The target is a bacterial DUF2190 family protein.

Target sequence: MMASQFVVDNQGVGMYPTLSMKVDTSADRDFSQTDLDANLTAGVVSDSNEAGMGAAGDKLFGKVVAVSAETDANGIPLTCTVQAGGVARFKYNTAAAPDLNQMVEVDGAGKVRVASAVDAFAPGGHKMRGVVIARDTTNETVDVWLG

Starting antibody Fv, numbered sequentially along each chain: VH: EVQLQQSGPELVQPGASVKISCKTSGYISISMIIHWVKQSHGKSLEWIGGILFGDGDTSYKQSFKDKATLTVDKSSSTAYMELNSLTSEDSAVYYCATTSFNYWGQGTLVTVSA VL: DILLTQSPAILSVSPGERVSFSCRASQSIGIHLHWFQQRINGSPRLLIEYVTKLQSGIPSRFSGSGSGTDFTLTINSVESEDIADYYCQQVYQLPLTFGSGTKLEIK

Predicted structure:
Amino acid sequence: MMASQFVVDNQGVGMYPTLSMKVDTSADRDFSQTDLDANLTAGVVSDSNEAGMGAAGDKLFGKVVAVSAETDANGIPLTCTVQAGGVARFKYNTAAAPDLNQMVEVDGAGKVRVASAVDAFAPGGHKMRGVVIARDTTNETVDVWLG
Amino acid sequence: EVQLQQSGPELVQPGASVKISCKTSGYISISMIIHWVKQSHGKSLEWIGGILFGDGDTSYKQSFKDKATLTVDKSSSTAYMELNSLTSEDSAVYYCATTSFNYWGQGTLVTVSA
Amino acid sequence: DILLTQSPAILSVSPGERVSFSCRASQSIGIHLHWFQQRINGSPRLLIEYVTKLQSGIPSRFSGSGSGTDFTLTINSVESEDIADYYCQQVYQLPLTFGSGTKLEIK
């Protein structure tokens, strides 16, 4: 069912939410088109409501699917588009590879990794976010149900 | 890069309370957690609890639920731990650490003397 | 609560020797185990996440292995700067717990 019945990224799902957000311009946390081309797309939200790569162990918010062509003075895109629901495909960190039915967190460099127990007290009633529903060891990716 | 700066050592009497600060600088995410860890002299590390920096939601080890209170002040980027009803068993070094324990504060020595 | 038992309590070795630190969990924790170093008067320092992921700035002589209940930290060739206490930590379930520690001594 999952491998054959789920549509990853924009195929046939049509209703997954996307958000337009400012890019987090903090060092080592911003997204570029080069990052997106390499599928380094796992994003978190800062307390200023900006999207970035975060730090290792942060709770996954969604997939950054686009960045603006307009940039600031340092060449950093001003805004990005974030897929915050449905199924999204991420590269995984091989040192902490998530498996089927495991929850994920970000690795801080645009990939996902297996979640730890610290994600269990995240607010909103959902203890973990993003369950792995498919895994591709050849391409080192996982398909994650974001909710 | 995140840096954690803790408040200085405390010498207190039994029955008193103490409030330890942990000022964060650098990256802060809505999902960042500040953990608190106790280390009594010559002993291992003991997790006290953690607090979500963004909304103040907490989790405690059961043995610390009535001993420790964790709070955050987002405007000053500072996490706090208050220890109440101090006894000699509370004498220890207390650390704060980030979500994945990759950054630690320098530790705060609390000494409870009669 | 998940008990982590480290053995031995003290390791005494010569410079250049290979050493291994043992950590045993009271139940399976998969790969949800981290290793820390604490030098005298220092804060704990994360060495390895998830059994095998070496942290940035940690020398390559450190490595980790294991899964489930039995885990090992290895220093391939001990140096004098490695004198410290070493702790394992499980992040499988709350409350988070640390091992009892192993002290590394030279000689």

All structures and binding effects described here come from computation, not measurement.

## Mutant 1

Heavy-chain Y27F and S31L alter CDR-H1. Tyr27 lies against target Arg29, Gly54 and Ala55 and hydrogen-bonds to Asp58, while Ser31 bonds to the backbone of target Lys59. The pair is likely a major setback for binding. No reliable pose emerges, but both substitutions remove a hydroxyl, so lost hydrogen bonding is a plausible cause. The starting design remains the template.

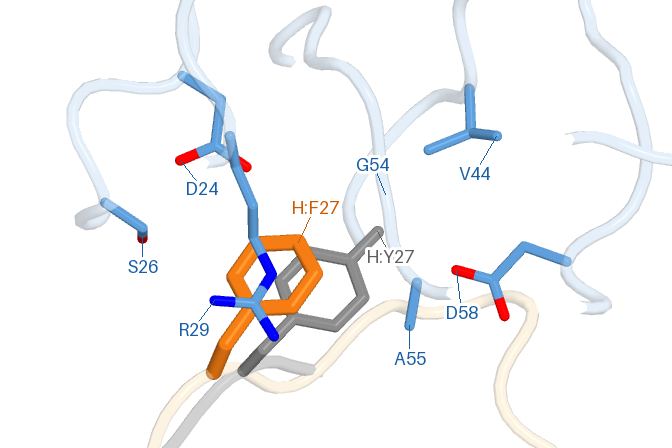
Heavy-chain Y27F overlaid on the template's pose near target Arg29 and Asp58, with the old side chain gray, the new one orange and target residues blue. Each close-up shows one of several predicted models, with close polar atoms joined by dashes; the discussion ignores those that don't recur across predictions.

## Mutant 2

Heavy-chain I30A shortens a residue that meets target Val45 through both side chain and backbone, and heavy-chain D57S replaces one that grazes target Phe121, Ala122 and Pro123. As far as predicted binding goes, the pair is neutral, and the template stands. Ala30 loses the side-chain contact but keeps the backbone hydrogen bond, which may be the more important interaction. Ser57 stays peripheral.

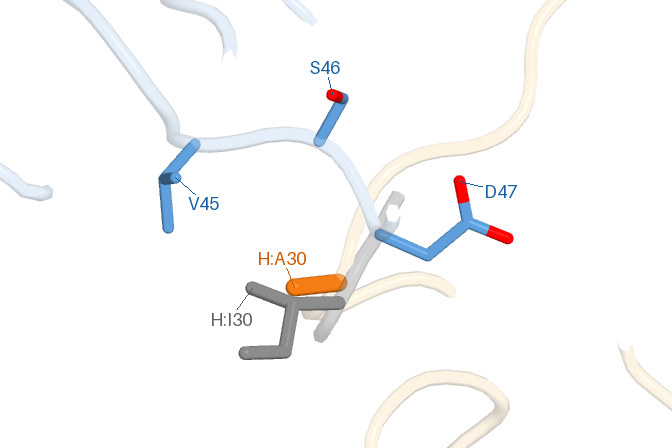
Heavy-chain I30A beside target Val45, Ser46 and Asp47.

## Mutant 3

The substitutions are heavy-chain I28T and L52I. Ile28 brushes target Ser46 and Asp47, and Leu52 rests against target Ala122 and Pro123. If both are introduced, binding is expected to weaken, so neither is kept. The modelled pose is too uncertain to show why.

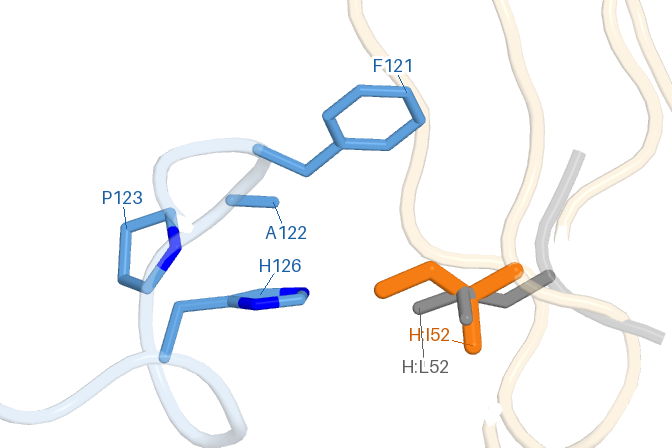
Heavy-chain L52I near target Phe121, Ala122 and Pro123.

## Mutant 4

Light-chain H32F and V91S change neighboring contacts. His32 hydrogen-bonds to the backbone of target Ala115, while Val91 touches target Ser116 and makes a backbone bond with Ala117. The resulting binder is predicted to grip less firmly than the template and is set aside. Phenylalanine cannot reproduce the histidine's hydrogen bond, but without a trustworthy pose the cause remains open.

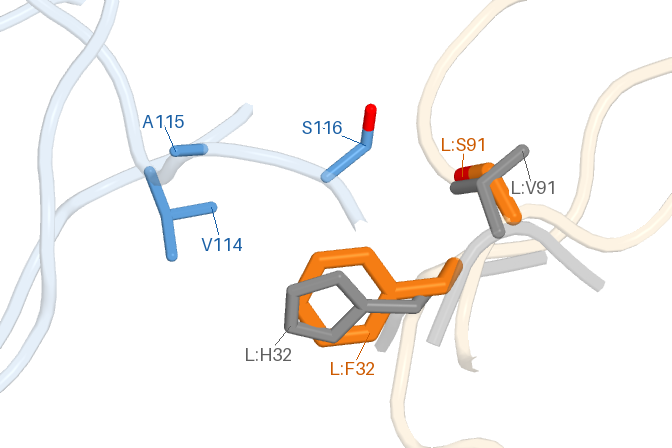
Light-chain H32F and V91S beside target Val114, Ala115 and Ser116.

## Mutant 5

Heavy-chain I28R comes with light-chain Q55M. Ile28 only skims target Ser46 and Asp47, and Gln55 has no lasting target contact. The combination is likely a large improvement in binding, and it becomes the template. Arg28 forms a salt bridge and a backbone hydrogen bond with target Asp47. Met55 stays out of contact, so charge pairing is the more plausible explanation, although the substitutions are not tested separately.

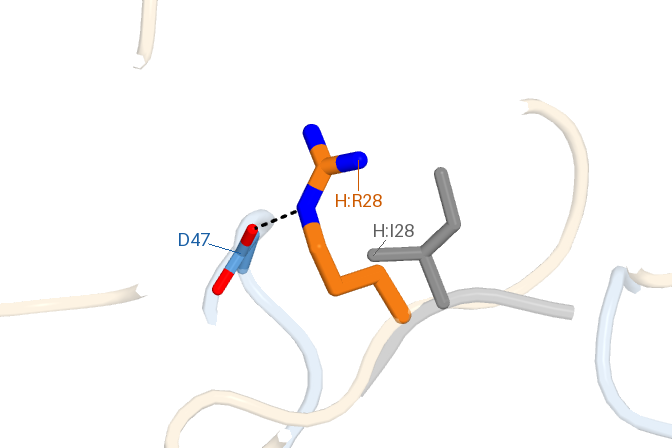
Heavy-chain I28R beside target Asp47.

## Mutant 6

Heavy-chain S100V replaces a serine bonded to the backbone of target Ala56, and light-chain V91W enlarges the residue against target Ser116 and Ala117. For modelled binding, the pair is strongly detrimental and is dropped. Val100 loses the hydrogen bond. Trp91 reaches target Val118, but light-chain His32 and Tyr50 lose their bonds to the backbone of target Ala115 and Ser116. The bulky indole may displace these polar neighbors.

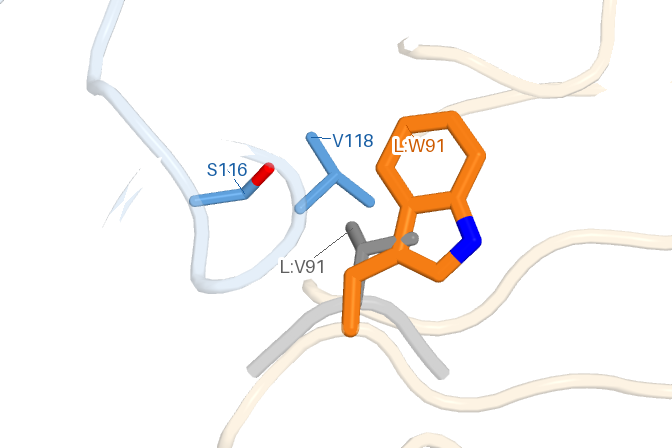
Light-chain V91W beside target Ser116 and Val118.

## Mutant 7

Heavy-chain G50F adds a ring where glycine just reaches target Phe121. Light-chain H32D replaces the histidine that contacts target Val114 and bonds to Ala115. With both in place, binding is predicted to weaken sharply, and the template is unchanged. No dependable pose is found, leaving crowding at heavy-chain position 50 and a poorly placed charge at light-chain position 32 as conjectures.

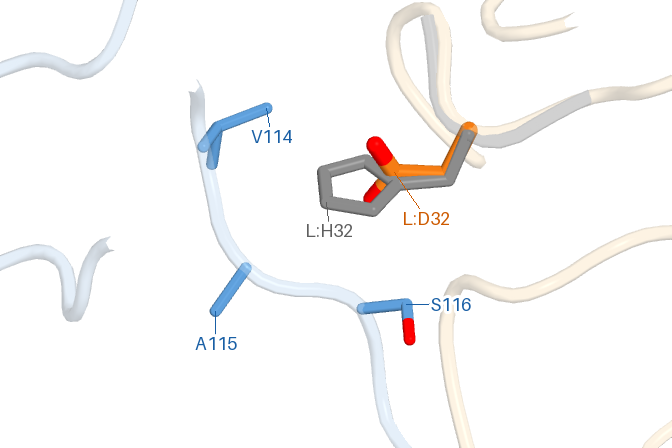
Light-chain H32D overlaid on the template's pose near target Val114, Ala115 and Ser116.

## Mutant 8

Heavy-chain R28T replaces the arginine paired with target Asp47, and heavy-chain D57E lengthens a residue at the fringe of target Phe121 and Pro123. This yields a binder with a looser computed grip than the template, which is retained. Thr28 loses both the salt bridge and the backbone bond, while Glu57 remains marginal. The result supports a useful role for the arginine.

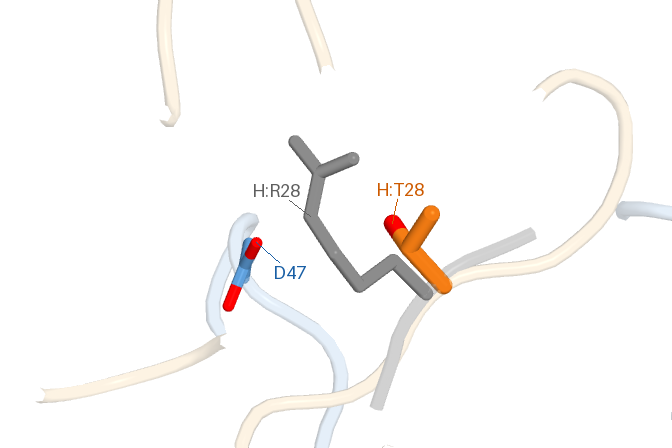
Heavy-chain R28T beside target Asp47.

## Mutant 9

Heavy-chain Y27L and I33Y accompany light-chain L96E. In this template Tyr27 lightly touches target Ala55 and Asp58, Ile33 sits against target Val118 and Phe121, and Leu96 grazes target Ala117 and Val118. The set is likely a severe setback for binding and is discarded. The pose is unresolved, though added bulk and charge around the target's nonpolar Val118 could both be costly.

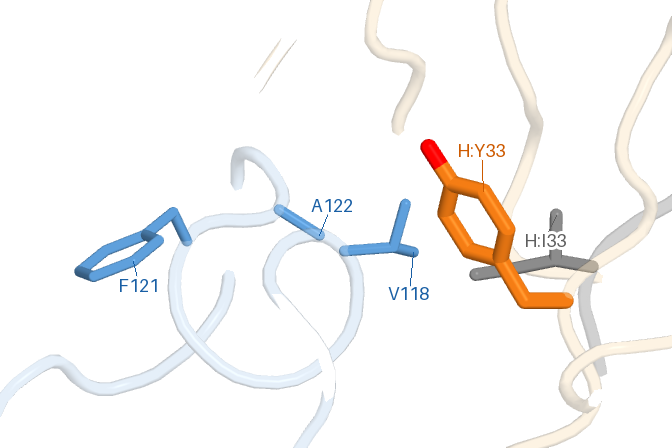
Heavy-chain I33Y near target Val118, Phe121 and Ala122.

## Mutant 10

Heavy-chain M32L, at a residue without stable target contact, joins light-chain H32L and V91S, where the old residues engage target Val114 through Ala117. In terms of predicted binding, the set is neutral, so the template stays. Light-chain Leu32 trades the Ala115 hydrogen bond for contact with target Ser116, and Ser91 preserves the valine's contacts. The histidine's bond thus appears dispensable in this setting, and V91S alone seems an unlikely explanation for mutant 4.

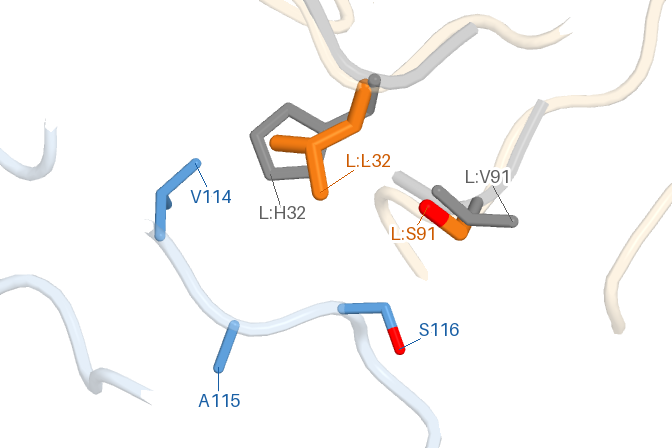
Light-chain H32L and V91S beside target Val114, Ala115 and Ser116.

## Mutant 11

Heavy-chain L52E and T99R are combined with light-chain K53S. Leu52 leans on target Pro123, Thr99 skims target Gly57, Asp58 and Val118, and Lys53 brushes target Ala95. If these are introduced, binding is expected to improve, and all three enter the template. Glu52 forms a salt bridge with target Lys127. Arg99 pairs with target Asp119, bonds to the Gly57 backbone and lies along Val118, while Ser53 stays peripheral. Complementary charges probably help, but their separate shares are unknown.

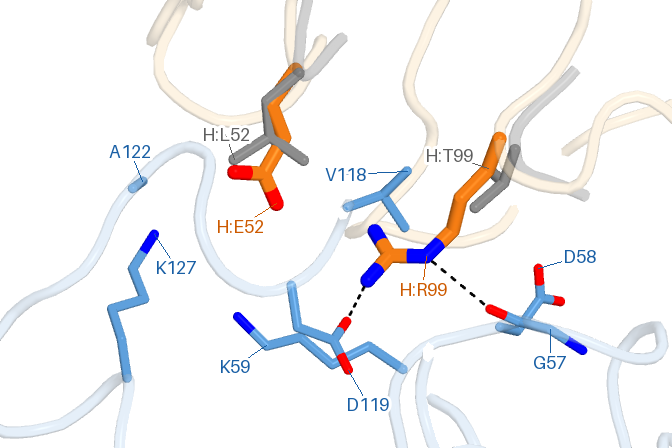
Heavy-chain T99R and L52E among target Gly57, Val118, Asp119 and Lys127.

## Mutant 12

Heavy-chain I30L reshapes the residue against target Val45, and light-chain I31R replaces the one against target Ala96. The mutant is predicted to hold the target less firmly than the template and is not adopted. Leu30 extends its contact to target Ser46 and Asp47, and Arg31 exchanges the Ala96 contact for a bond to the target's Ala95 backbone. This arginine finds no acidic partner, so it may not repay the loss of nonpolar contact.

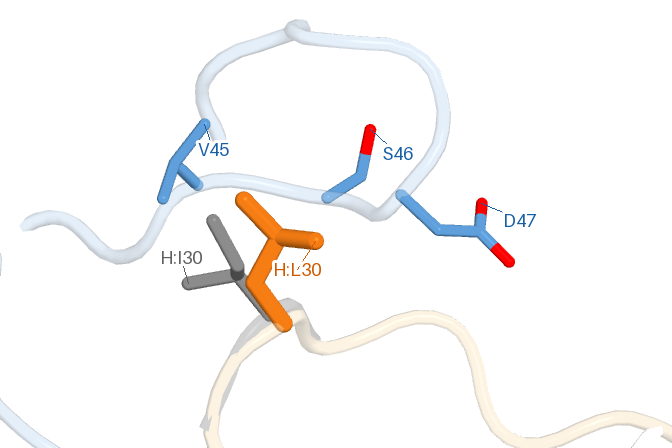
Heavy-chain I30L beside target Val45, Ser46 and Asp47.

## Mutant 13

Heavy-chain I30A, at the contact with target Val45, is paired with heavy-chain G54Y, where glycine makes no persistent target contact. The pair is likely an improvement in binding and becomes the template. Ala30 keeps its backbone bond and contact with Val45. Tyr54 lies against target Asp47 and hydrogen-bonds to it, and heavy-chain Arg28 gains a bond to target Ser26. Because I30A was part of a neutral pair in mutant 2, the tyrosine is the likelier contributor, though the smaller alanine may make room for it.

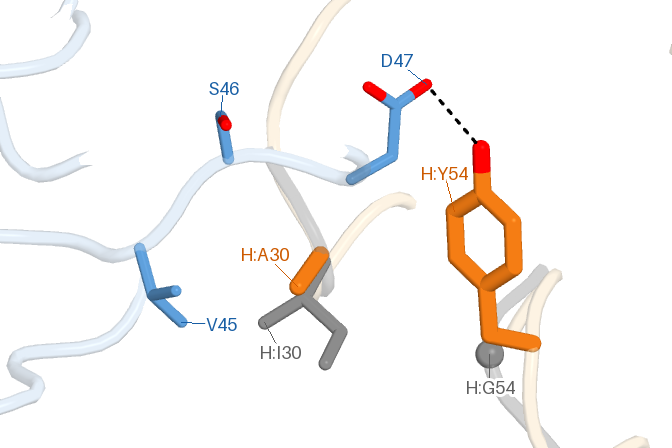
Heavy-chain I30A and G54Y around target Val45, Ser46 and Asp47.

## Mutant 14

Heavy-chain H35R and I51E introduce charges where His35 rests against target Val118 and Ile51 grazes target Phe121. As far as modelled binding goes, they are highly detrimental, and neither is kept. Arg35 gains a salt bridge with target Asp119, and Glu51 makes no lasting contact. Meanwhile heavy-chain Ile33 and Trp47 lose target Phe121, and heavy-chain Ser31 loses its bond to target Lys59. The new charge pairing apparently cannot offset the disturbed fit.

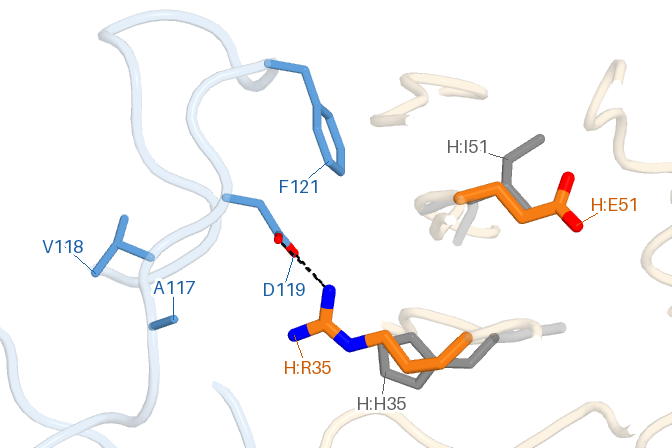
Heavy-chain H35R and I51E near target Val118, Asp119 and Phe121.

## Mutant 15

Heavy-chain G50L and S100L come with light-chain Q93V. Gly50 borders target Phe121, Ser100 bonds to the backbone of target Ala56, and Gln93 brushes target Ala117. With these substitutions, binding is expected to weaken greatly, so the template stands. Leu50 reaches target Val118, Leu100 meets target Ala56 and Gly57 without the hydrogen bond, and Val93 remains marginal. Heavy-chain Tyr27, Ser31 and Ile33 also lose interactions, suggesting that the leucines crowd a close-fitting surface.

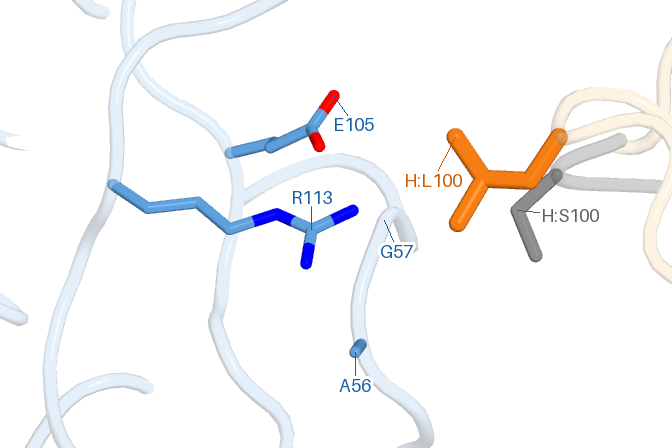
Heavy-chain S100L near target Ala56, Gly57, Glu105 and Arg113.

## Mutant 16

Light-chain I31T and H32L replace the residues that contact target Ala96 and target Val114 and Ala115, respectively. They yield a binder whose computed grip is far weaker than the template's, and are dropped. Thr31 only skims target Ala95 and Ala96, and Leu32 again shifts to target Ser116. Heavy-chain contacts rearrange too, gaining target Lys127 but loosening around Phe121. Since H32L was tolerated in mutant 10, suspicion falls on losing Ile31, although the template and accompanying substitutions differ.

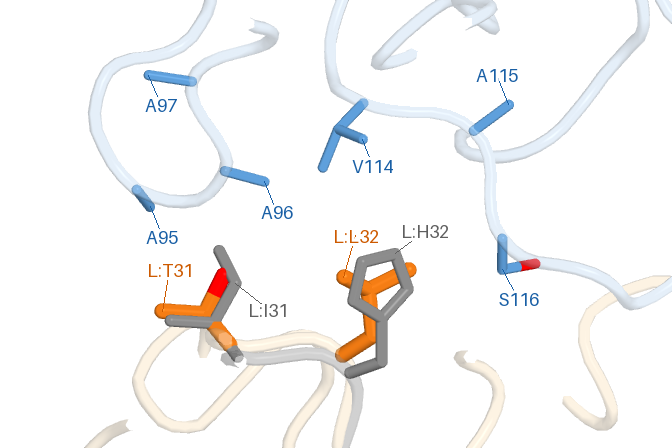
Light-chain H32L and I31T near target Ala96, Val114, Ala115 and Ser116.

## Mutant 17

Heavy-chain R28T and S100A accompany light-chain V91T. Arg28 now forms salt bridges with target Asp47 and Glu50 and hydrogen bonds with Ser26 and Ser48. Ser100 bonds to target Ala56, and Val91 meets target Ser116 and Ala117. The set is likely a setback for binding and is not kept. Thr28 and Thr91 retain only their backbone bonds, and Ala100 loses its hydrogen bond. The missing polar side-chain interactions probably contribute.

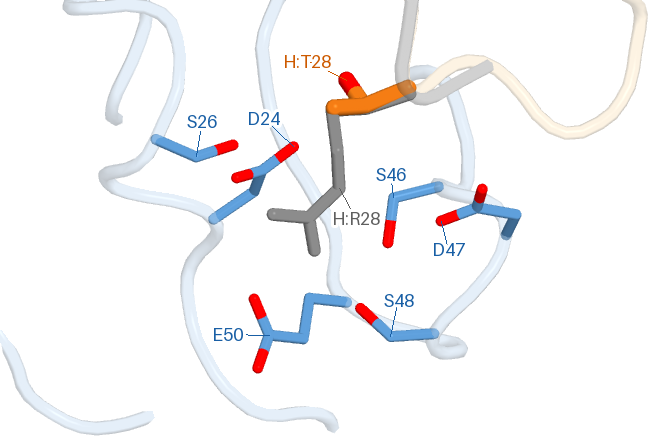
Heavy-chain R28T near target Ser26, Asp47, Ser48 and Glu50.

## What the predictions favor

The best design is mutant 13, predicted to bind far better than the start, with a confidently modelled interface. It carries heavy-chain I28R, I30A, L52E, G54Y and T99R and light-chain K53S and Q55M.

Final sequence: VH: EVQLQQSGPELVQPGASVKISCKTSGYRSASMIIHWVKQSHGKSLEWIGGIEFYDGDTSYKQSFKDKATLTVDKSSSTAYMELNSLTSEDSAVYYCATRSFNYWGQGTLVTVSA VL: DILLTQSPAILSVSPGERVSFSCRASQSIGIHLHWFQQRINGSPRLLIEYVTSLMSGIPSRFSGSGSGTDFTLTINSVESEDIADYYCQQVYQLPLTFGSGTKLEIK

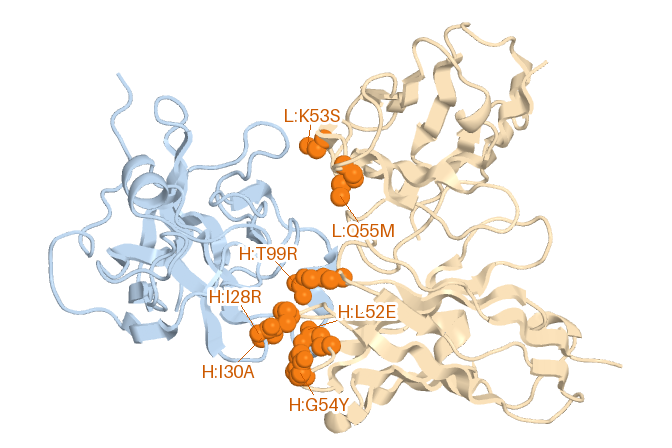
The final complex, with the target pale blue, the binder pale orange and side chains that differ from the start as orange spheres.

The predictions favor arginines that reach the target's acidic groups: heavy-chain Arg28 at Asp47 and Glu50, and heavy-chain Arg99 at Asp119. Heavy-chain Tyr54 adds a ring and a hydroxyl at target Asp47. The case for heavy-chain Glu52 is less clear, since in the final model it contacts target Phe121 and no longer pairs with Lys127.

Hydroxyl-bearing residues appear suited to the target's Ala56 to Lys59 loop, where every mutant replacing heavy-chain Tyr27, Ser31 or Ser100 is predicted to bind worse, though always alongside other substitutions. Alanine suffices at heavy-chain position 30, whose backbone bonds to target Val45.

Target Val118 and Phe121 seem to want the close fit of heavy-chain Ile33, His35 and Trp47, with glycine left at position 50. On the light chain, the models favor nonpolar Ile31 against target Ala96 and a compact residue at position 91. Light-chain Glu49 and Tyr50, never varied, engage target Arg113, with the tyrosine also bonding to Glu105 and the nearby backbone.

The predictions disfavor extra bulk at heavy-chain positions 50 and 100 or light-chain position 91, and new contacts, even salt bridges, that come at the expense of the fit around target Phe121.